# Antibody mutants against a histidine kinase

The target is a histidine kinase from Alphaproteobacteria, possibly a single domain of it: MATILIVEDEVFVLQAAEWAVEDMGHSPLMASDLTEALAHLSASGSIDALFVDIRLRALARGGYDVANQAIRIRPDLRVLYTSGTPLNTEMASLFVNGGQFLAKPYTPEDLGTSLGSLLETLGQ

The starting antibody Fv, numbered sequentially along each chain: VH: QVQLVQSGAEVKKPGASVKVSCKASGYTFIVSFDNWMRQAPGQGLEWMGWINTVSGYATYADKFQGRVTFTLDTSISTAYMELSRLRSDDTAVYYCAREGLSGEDFLIAYWGQGTLVTVSS VL: DVVMTQSPLSLPVTLGQPASISCRSSQSLMHSEGGAYLHWYLQKPGQSPQLLIYLASNRASGVPDRFSGSGSGTDFTLKISRVEAEDVGVYYCMQDRQTTFTFGQGTKLEIK

Predicted complex (target, then binder):
Amino acid sequence: MATILIVEDEVFVLQAAEWAVEDMGHSPLMASDLTEALAHLSASGSIDALFVDIRLRALARGGYDVANQAIRIRPDLRVLYTSGTPLNTEMASLFVNGGQFLAKPYTPEDLGTSLGSLLETLGQ
Amino acid sequence: QVQLVQSGAEVKKPGASVKVSCKASGYTFIVSFDNWMRQAPGQGLEWMGWINTVSGYATYADKFQGRVTFTLDTSISTAYMELSRLRSDDTAVYYCAREGLSGEDFLIAYWGQGTLVTVSS
Amino acid sequence: DVVMTQSPLSLPVTLGQPASISCRSSQSLMHSEGGAYLHWYLQKPGQSPQLLIYLASNRASGVPDRFSGSGSGTDFTLKISRVEAEDVGVYYCMQDRQTTFTFGQGTKLEIK
Repeated sequence: MATILIVEDEVFVLQAAEWAVEDMGHSPLMASDLTEALAHLSASGSIDALFVDIRLRALARGGYDVANQAIRIRPDLRVLYTSGTPLNTEMASLFVNGGQFLAKPYTPEDLGTSLGSLLETLGQ
Repeated sequence: QVQLVQSGAEVKKPGASVKVSCKASGYTFIVSFDNWMRQAPGQGLEWMGWINTVSGYATYADKFQGRVTFTLDTSISTAYMELSRLRSDDTAVYYCAREGLSGEDFLIAYWGQGTLVTVSS
Repeated sequence: DVVMTQSPLSLPVTLGQPASISCRSSQSLMHSEGGAYLHWYLQKPGQSPQLLIYLASNRASGVPDRFSGSGSGTDFTLKISRVEAEDVGVYYCMQDRQTTFTFGQGTKLEIK
């Protein structure tokens, strides 16, 4: 069981991600913007991974900014980025070290596979 | 008002270590970072690294990796920088600086007064 | 590491005249809102550095409006519309995009 912070500004996408994370036996934390994400990151509970949408329209902040702040607060955090834009070299150059990517649209199975891959490094 | 007060000037011989303290007052942020910089005489600012003042996790610039250590004593609101195996070119003013939050981004905003460390044979 | 390059390194200016300082980064400092992880500091003679401009273009509290910052991506400029005697010192750009930070070499502004 891992704790996954999900950051997504679209309510139905956030809900679907929450349910998928729960169905995998993980504990979801939800945020719709950077302010809510920082509140979770600053709390005393453990967080194993960040699943973040690159486009966040709340306060015009992107998922890159969320991830950049998050790794300074929690250096062991693993980051999975998601976007409707296919991965390219410019996008990857903005990732935190070790950041992984999941393209939209994705199924719950796709998310499960990606989180599984991301979390493998925690056991080592 | 956030204030940072550093320990006094030090004179050291090559091969020794120095430990500079940085005491904070008026600081109210939940999460913050203490940064260390140095400035050799007549030279520019050089970033040495930071320490998360809540978790104690530290990051060091590559140049100083293996010679510098940041520590905390949270009971007295004090951060420390220790630089080992001193050389004459480590002669500099050493600054601590704390980050504040500007909007939703951390940035270096509050500086100590500086501590002169002189390394001479 | 991100390399920060300032020009000029020495800037003599006549009182009342404009001044301009350039800073270039080896990697993009893009912030999602079109600004940048690029900040300017002023170190007046005998003093600690002080924050002047943050996120490329925002003036810190108490900074006069004759100071302005601009730029995006890798190229940034600090401008002083009319230099005053109190503006003497060394100006540094600094990047903090991720976990390791970098200062430029500094630009020494002097009154000629």

All structures and binding outcomes here are computed predictions, with no affinity measurements behind them.

## Mutant 1

Problem: What follows from F to Y at heavy position 33 plus Y to F at light position 37?

Solution: Predicted binding is far weaker. Originally, heavy F33 rests against target R72 and light Y37 hydrogen-bonds to target D65. The mutant cannot be placed reliably, and neither mutation can be blamed alone.

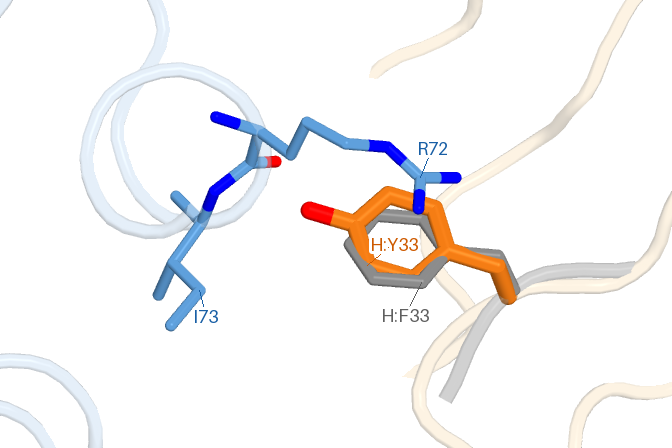
F to Y at heavy position 33 is overlaid on the earlier pose, with the old side chain gray, the new one orange, and target R72 and I73 blue. In every panel, a dashed line is a polar contact in that particular model; the description keeps to bonds found in a majority of the models.

## Mutant 2

Problem: Does E to D at light position 33 matter?

Solution: It makes predicted binding much weaker. Light E33 only grazes target L59, and the shorter aspartate yields no trustworthy pose. The contacts do not explain this loss.

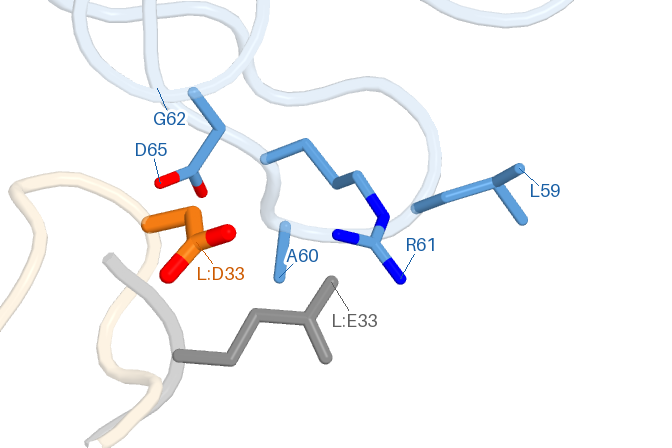
E to D at light position 33 is overlaid on the earlier pose near target L59, R61 and D65.

## Mutant 3

Problem: How does E to Y at heavy position 99 fare?

Solution: Predicted binding weakens sharply. Heavy E99 forms a salt bridge with target R72, which neutral, bulky tyrosine cannot reproduce. That is a likely cause, though the mutant's placement is uncertain.

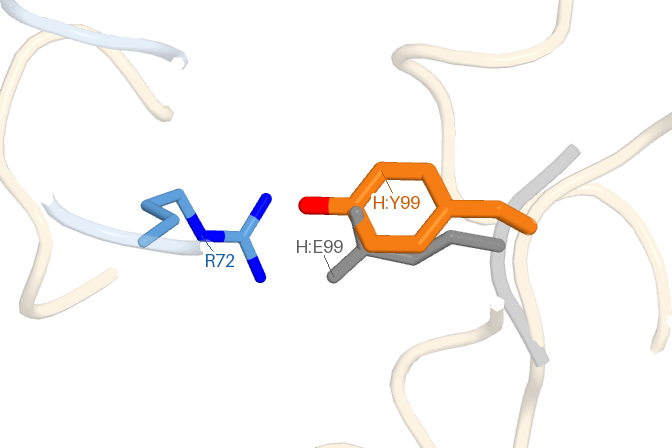
E to Y at heavy position 99 is overlaid on the earlier pose beside target R72.

## Mutant 4

Problem: What about F to Q at heavy position 33 with R to M at light position 97?

Solution: The pair gives far weaker predicted binding. Beforehand, heavy F33 lies against target R72, while light R97 skims target N68, S93 and L94. No dependable pose emerges, and the two effects cannot be separated.

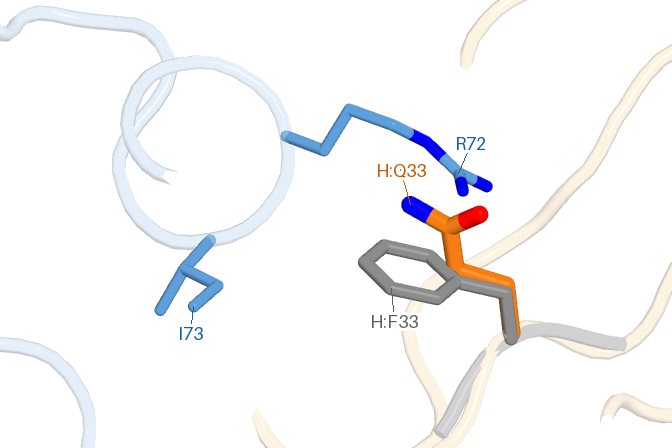
F to Q at heavy position 33 is overlaid on the earlier pose by target R72 and I73.

## Mutant 5

Problem: What does E to D at heavy position 99 do?

Solution: Predicted binding is much weaker. Aspartate keeps the charge but is one carbon shorter, suggesting that the salt bridge to target R72 also needs reach. There is no reliable pose to confirm this.

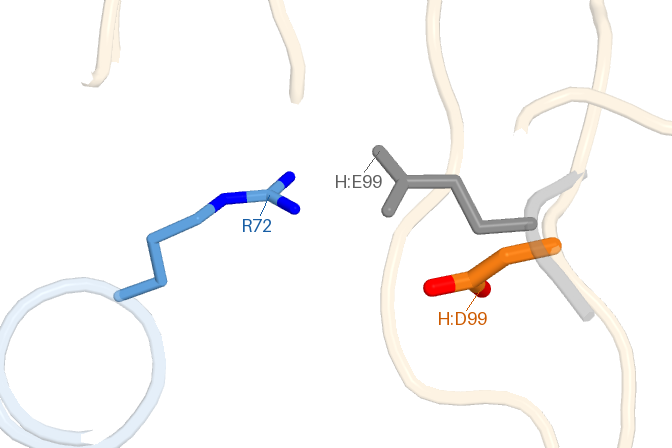
E to D at heavy position 99 is overlaid on the earlier pose next to target R72.

## Mutant 6

Problem: What happens with E to G at heavy position 104 and D to E at heavy position 105?

Solution: Predicted binding is far stronger, and this mutant replaces the start as the running best. In the third heavy loop, E104 had touched target L34 and hydrogen-bonded to target T35; glycine merely brushes target L34 and L59. Heavy D105 had hydrogen-bonded to target Q69. The longer E105 instead meets target L59, hydrogen-bonds to the backbone of target A60 and R61, and forms a salt bridge with R61, despite approaching the like-charged target D65.

The antibody shifts: heavy I30 and V31 gain contact with target L38, while light S32 and Y37 lose hydrogen bonds to target D65. Glycine's flexibility may help the glutamate settle, but neither mutation is tested alone.

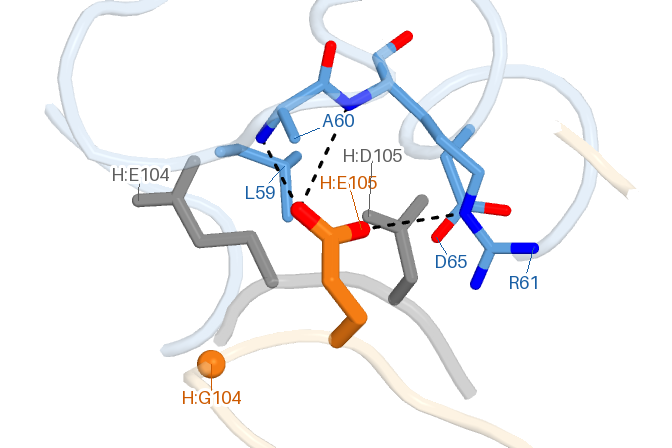
E to G at heavy position 104 and D to E at 105 appear near target L59, A60, R61 and D65, with the old binder overlaid on the new pose.

## Mutant 7

Problem: How do S to T at light position 32 and F to Y at light position 101 fare?

Solution: Together they weaken predicted binding. Light position 32 trades a backbone hydrogen bond with target E90 for contact with target M91. Light Y101 hydrogen-bonds to target R72, which phenylalanine hardly reached. Losses elsewhere may outweigh this: heavy I30 leaves target L38, and light Q98 loses its bond to the target L94 backbone.

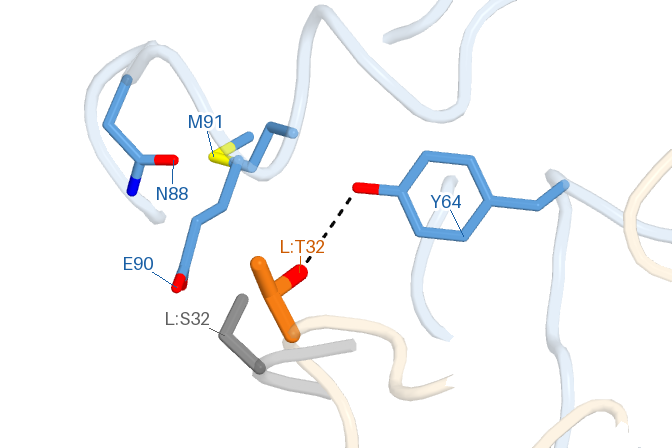
S to T at light position 32 appears near target E90 and M91.

## Mutant 8

Problem: What comes of L to D at light position 55?

Solution: Predicted binding is weaker. Leucine's packing against target R61 becomes a salt bridge, and light H39 gains a hydrogen bond to that arginine. However, heavy I30 loses target L38 and light H31 loses target Y64. Those losses, or the cost of stripping water from aspartate, may exceed the gain.

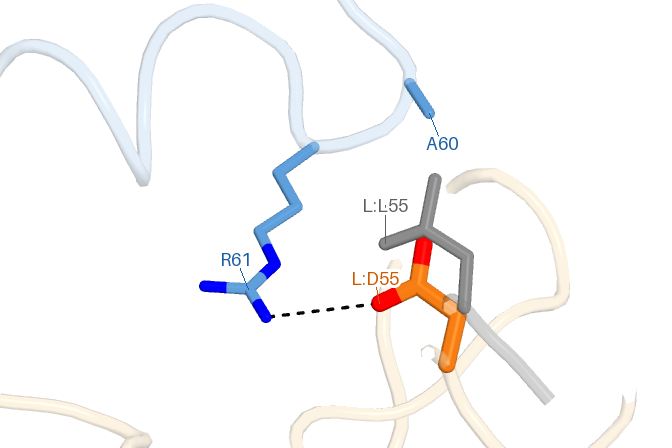
L to D at light position 55 appears beside target A60 and R61.

## Mutant 9

Problem: What does Y to F at light position 37 do by itself?

Solution: It strengthens predicted binding and joins the running best. Both rings lie against target R61. Light H31 loses contact with that arginine, and light Q98 loses its bond to the target L94 backbone, so the contacts offer no clear explanation. Perhaps the hydroxyl, no longer bonded to target D65 since mutant 6, was costly to bury.

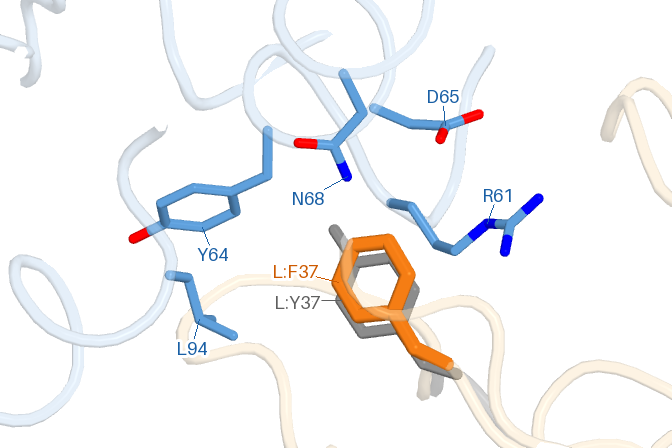
Y to F at light position 37 appears among target R61, D65 and L94.

## Mutant 10

Problem: Where does E to T at light position 33 lead?

Solution: The result is weaker predicted binding. In the running best, light E33 hydrogen-bonds to target S83 and T85. Threonine, probably too short, makes no lasting contact, although heavy E105 gains packing against target R61.

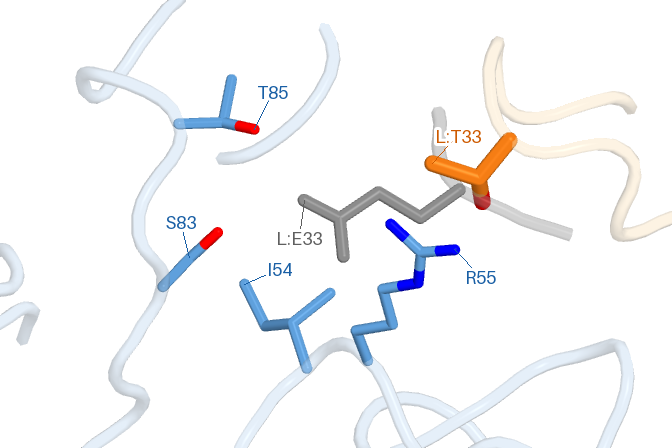
E to T at light position 33 appears with target S83 and T85.

## Mutant 11

Problem: What if W to Q at heavy position 50 accompanies E to Q at light position 33?

Solution: Predicted binding becomes far weaker. The mutations remove an aromatic face from target R72 and neutralize the partner of target S83 and T85. Either could matter, and the new contacts cannot be modelled with confidence.

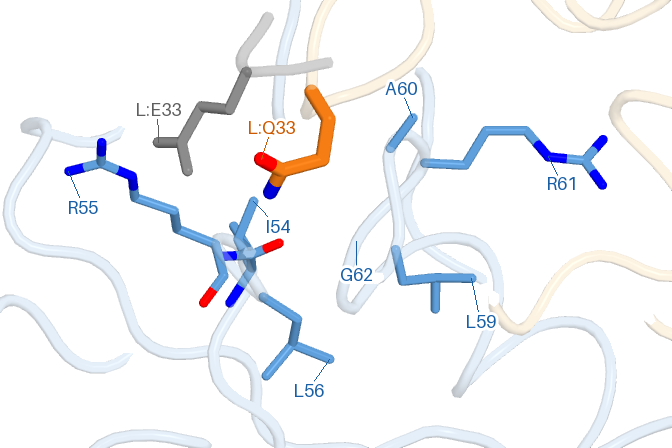
E to Q at light position 33 is overlaid on the earlier pose near target I54, R55 and L59.

## Mutant 12

Problem: How do S to D at light position 32 and F to Y at light position 37 combine?

Solution: They leave predicted binding weaker. Light position 32 exchanges a faint contact with target E90 for faint ones with target I54, Y64 and M91. Light Y37 touches target L94 as well as R61, but light E33 loses its bond to target T85. A penalty for the restored hydroxyl would fit mutant 9, though aspartate may contribute.

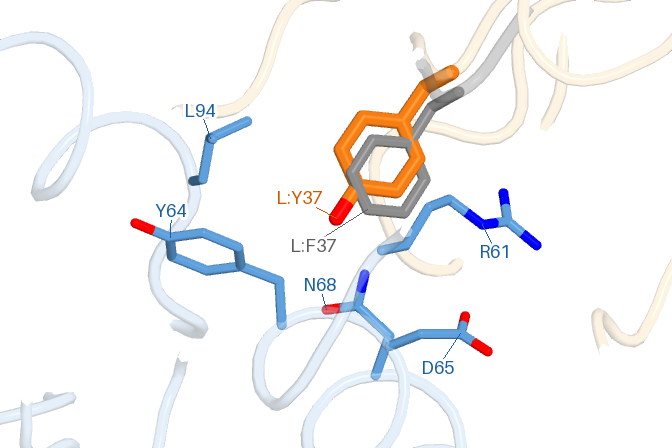
F to Y at light position 37 appears near target R61 and L94.

## Mutant 13

Problem: What results from R to Y at light position 97 with Q to S at light position 98?

Solution: Much weaker binding is predicted. Light R97 hydrogen-bonds through its backbone to target N68, bonds to the target S93 backbone and leans on target L94. Light Q98 bonds to the target F95 backbone. Replacing both plausibly disrupts this network, though the mutant has no credible pose.

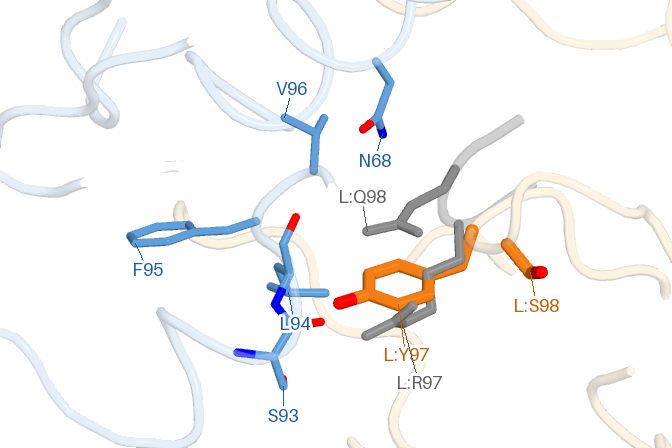
R to Y at light position 97 and Q to S at 98 are overlaid on the earlier pose by target N68, S93, L94 and F95.

## Mutant 14

Problem: What about E to M at heavy position 99 plus S to L at light position 32?

Solution: Predicted binding weakens greatly. The salt bridge to target R72 gives way to a glancing methionine contact, and light position 32 loses its faint touch on target E90. Heavy F33 and F106 gain contacts with target I73 and Q69, respectively. The lost bridge is the likelier cause, given mutants 3 and 5, but is not isolated here.

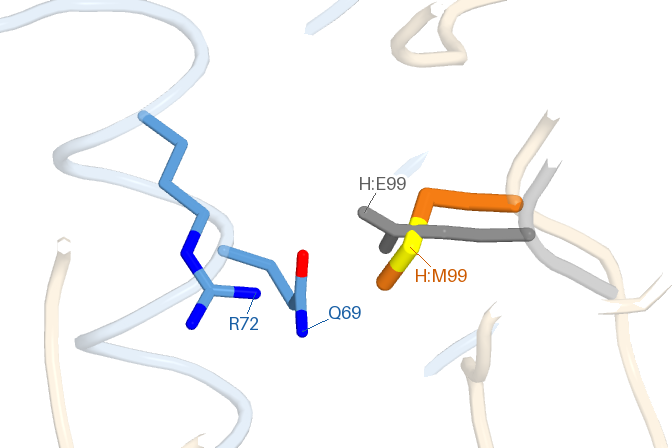
E to M at heavy position 99 appears with target Q69 and R72.

## Mutant 15

Problem: What follows from F to I at heavy position 106 and H to F at light position 31?

Solution: Predicted binding is stronger, and both mutations enter the running best. Heavy I106 keeps the backbone hydrogen bond to target R61 and adds packing against target L34 and Q69. Light F31 nestles against target A60, R61 and Y64, whereas histidine touched target L94. Light Q98 regains its bond to the target L94 backbone, while light E33 loses target T85. Better nonpolar fit at either position may explain the gain.

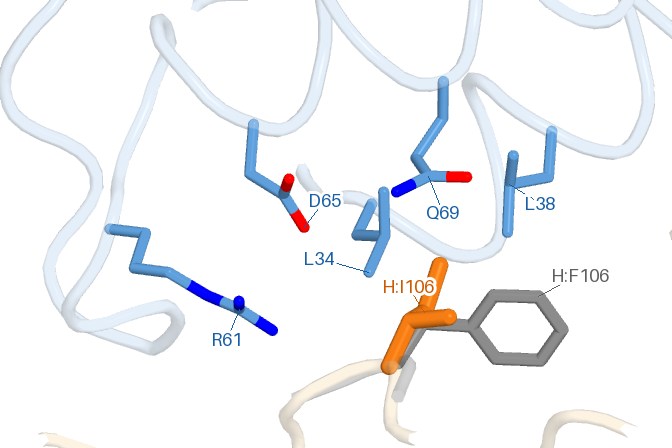
F to I at heavy position 106 appears among target L34, R61 and Q69.

## Mutant 16

Problem: How do F to Q at heavy position 33 and F to S at light position 31 fare?

Solution: Predicted binding comes out weaker. Heavy Q33 still lies against target R72. Light S31 touches target R61 and hydrogen-bonds to its backbone, but gives up target A60 and Y64. New heavy-chain contacts with target S42 and I73 apparently fail to offset the missing rings and lost packing elsewhere, including heavy I30 against target L38.

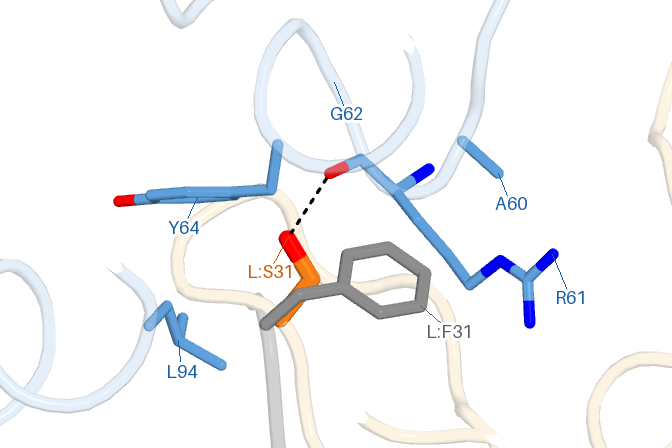
F to S at light position 31 appears near target A60, R61 and Y64.

## What the predictions favor

The best design overall is mutant 15, with far stronger predicted binding than the start: VH: QVQLVQSGAEVKKPGASVKVSCKASGYTFIVSFDNWMRQAPGQGLEWMGWINTVSGYATYADKFQGRVTFTLDTSISTAYMELSRLRSDDTAVYYCAREGLSGGEILIAYWGQGTLVTVSS VL: DVVMTQSPLSLPVTLGQPASISCRSSQSLMFSEGGAFLHWYLQKPGQSPQLLIYLASNRASGVPDRFSGSGSGTDFTLKISRVEAEDVGVYYCMQDRQTTFTFGQGTKLEIK

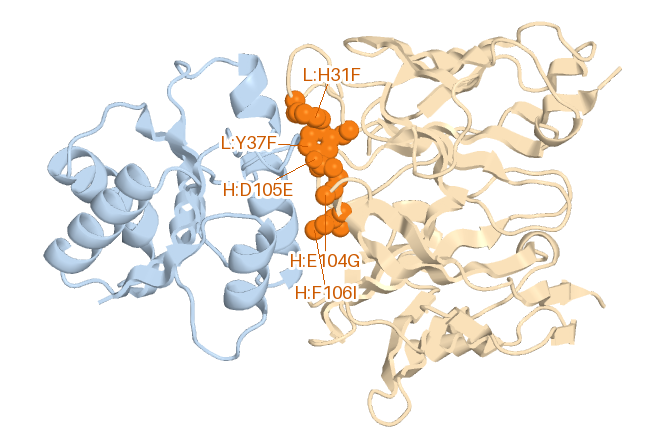
The final complex shows the target in pale blue and the binder in pale orange, with side chains that differ from the start as orange spheres.

This design carries forward heavy G104, E105 and I106 with light F31 and F37, and its interface centers on two target arginines. At the helical R72, the predictions favor glutamate at heavy position 99, alongside the aromatic heavy F33 and W50. At R61, in a target loop, they favor salt bridges from heavy E105 and light D96, surrounded by nonpolar light F31, F37 and L55.

Around these centers, hydrophobic heavy I30, V31 and I106 cover the target helix bearing L34 and L38, while the long polar light R97 and Q98 hydrogen-bond to the target backbone from S93 to F95.

The predictions argue against shortening or neutralizing heavy E99, shortening light E33, putting aspartate at light position 55, or restoring the hydroxyl at light position 37 in this pose. An added hydrogen bond or salt bridge needs weighing against the packing lost with it.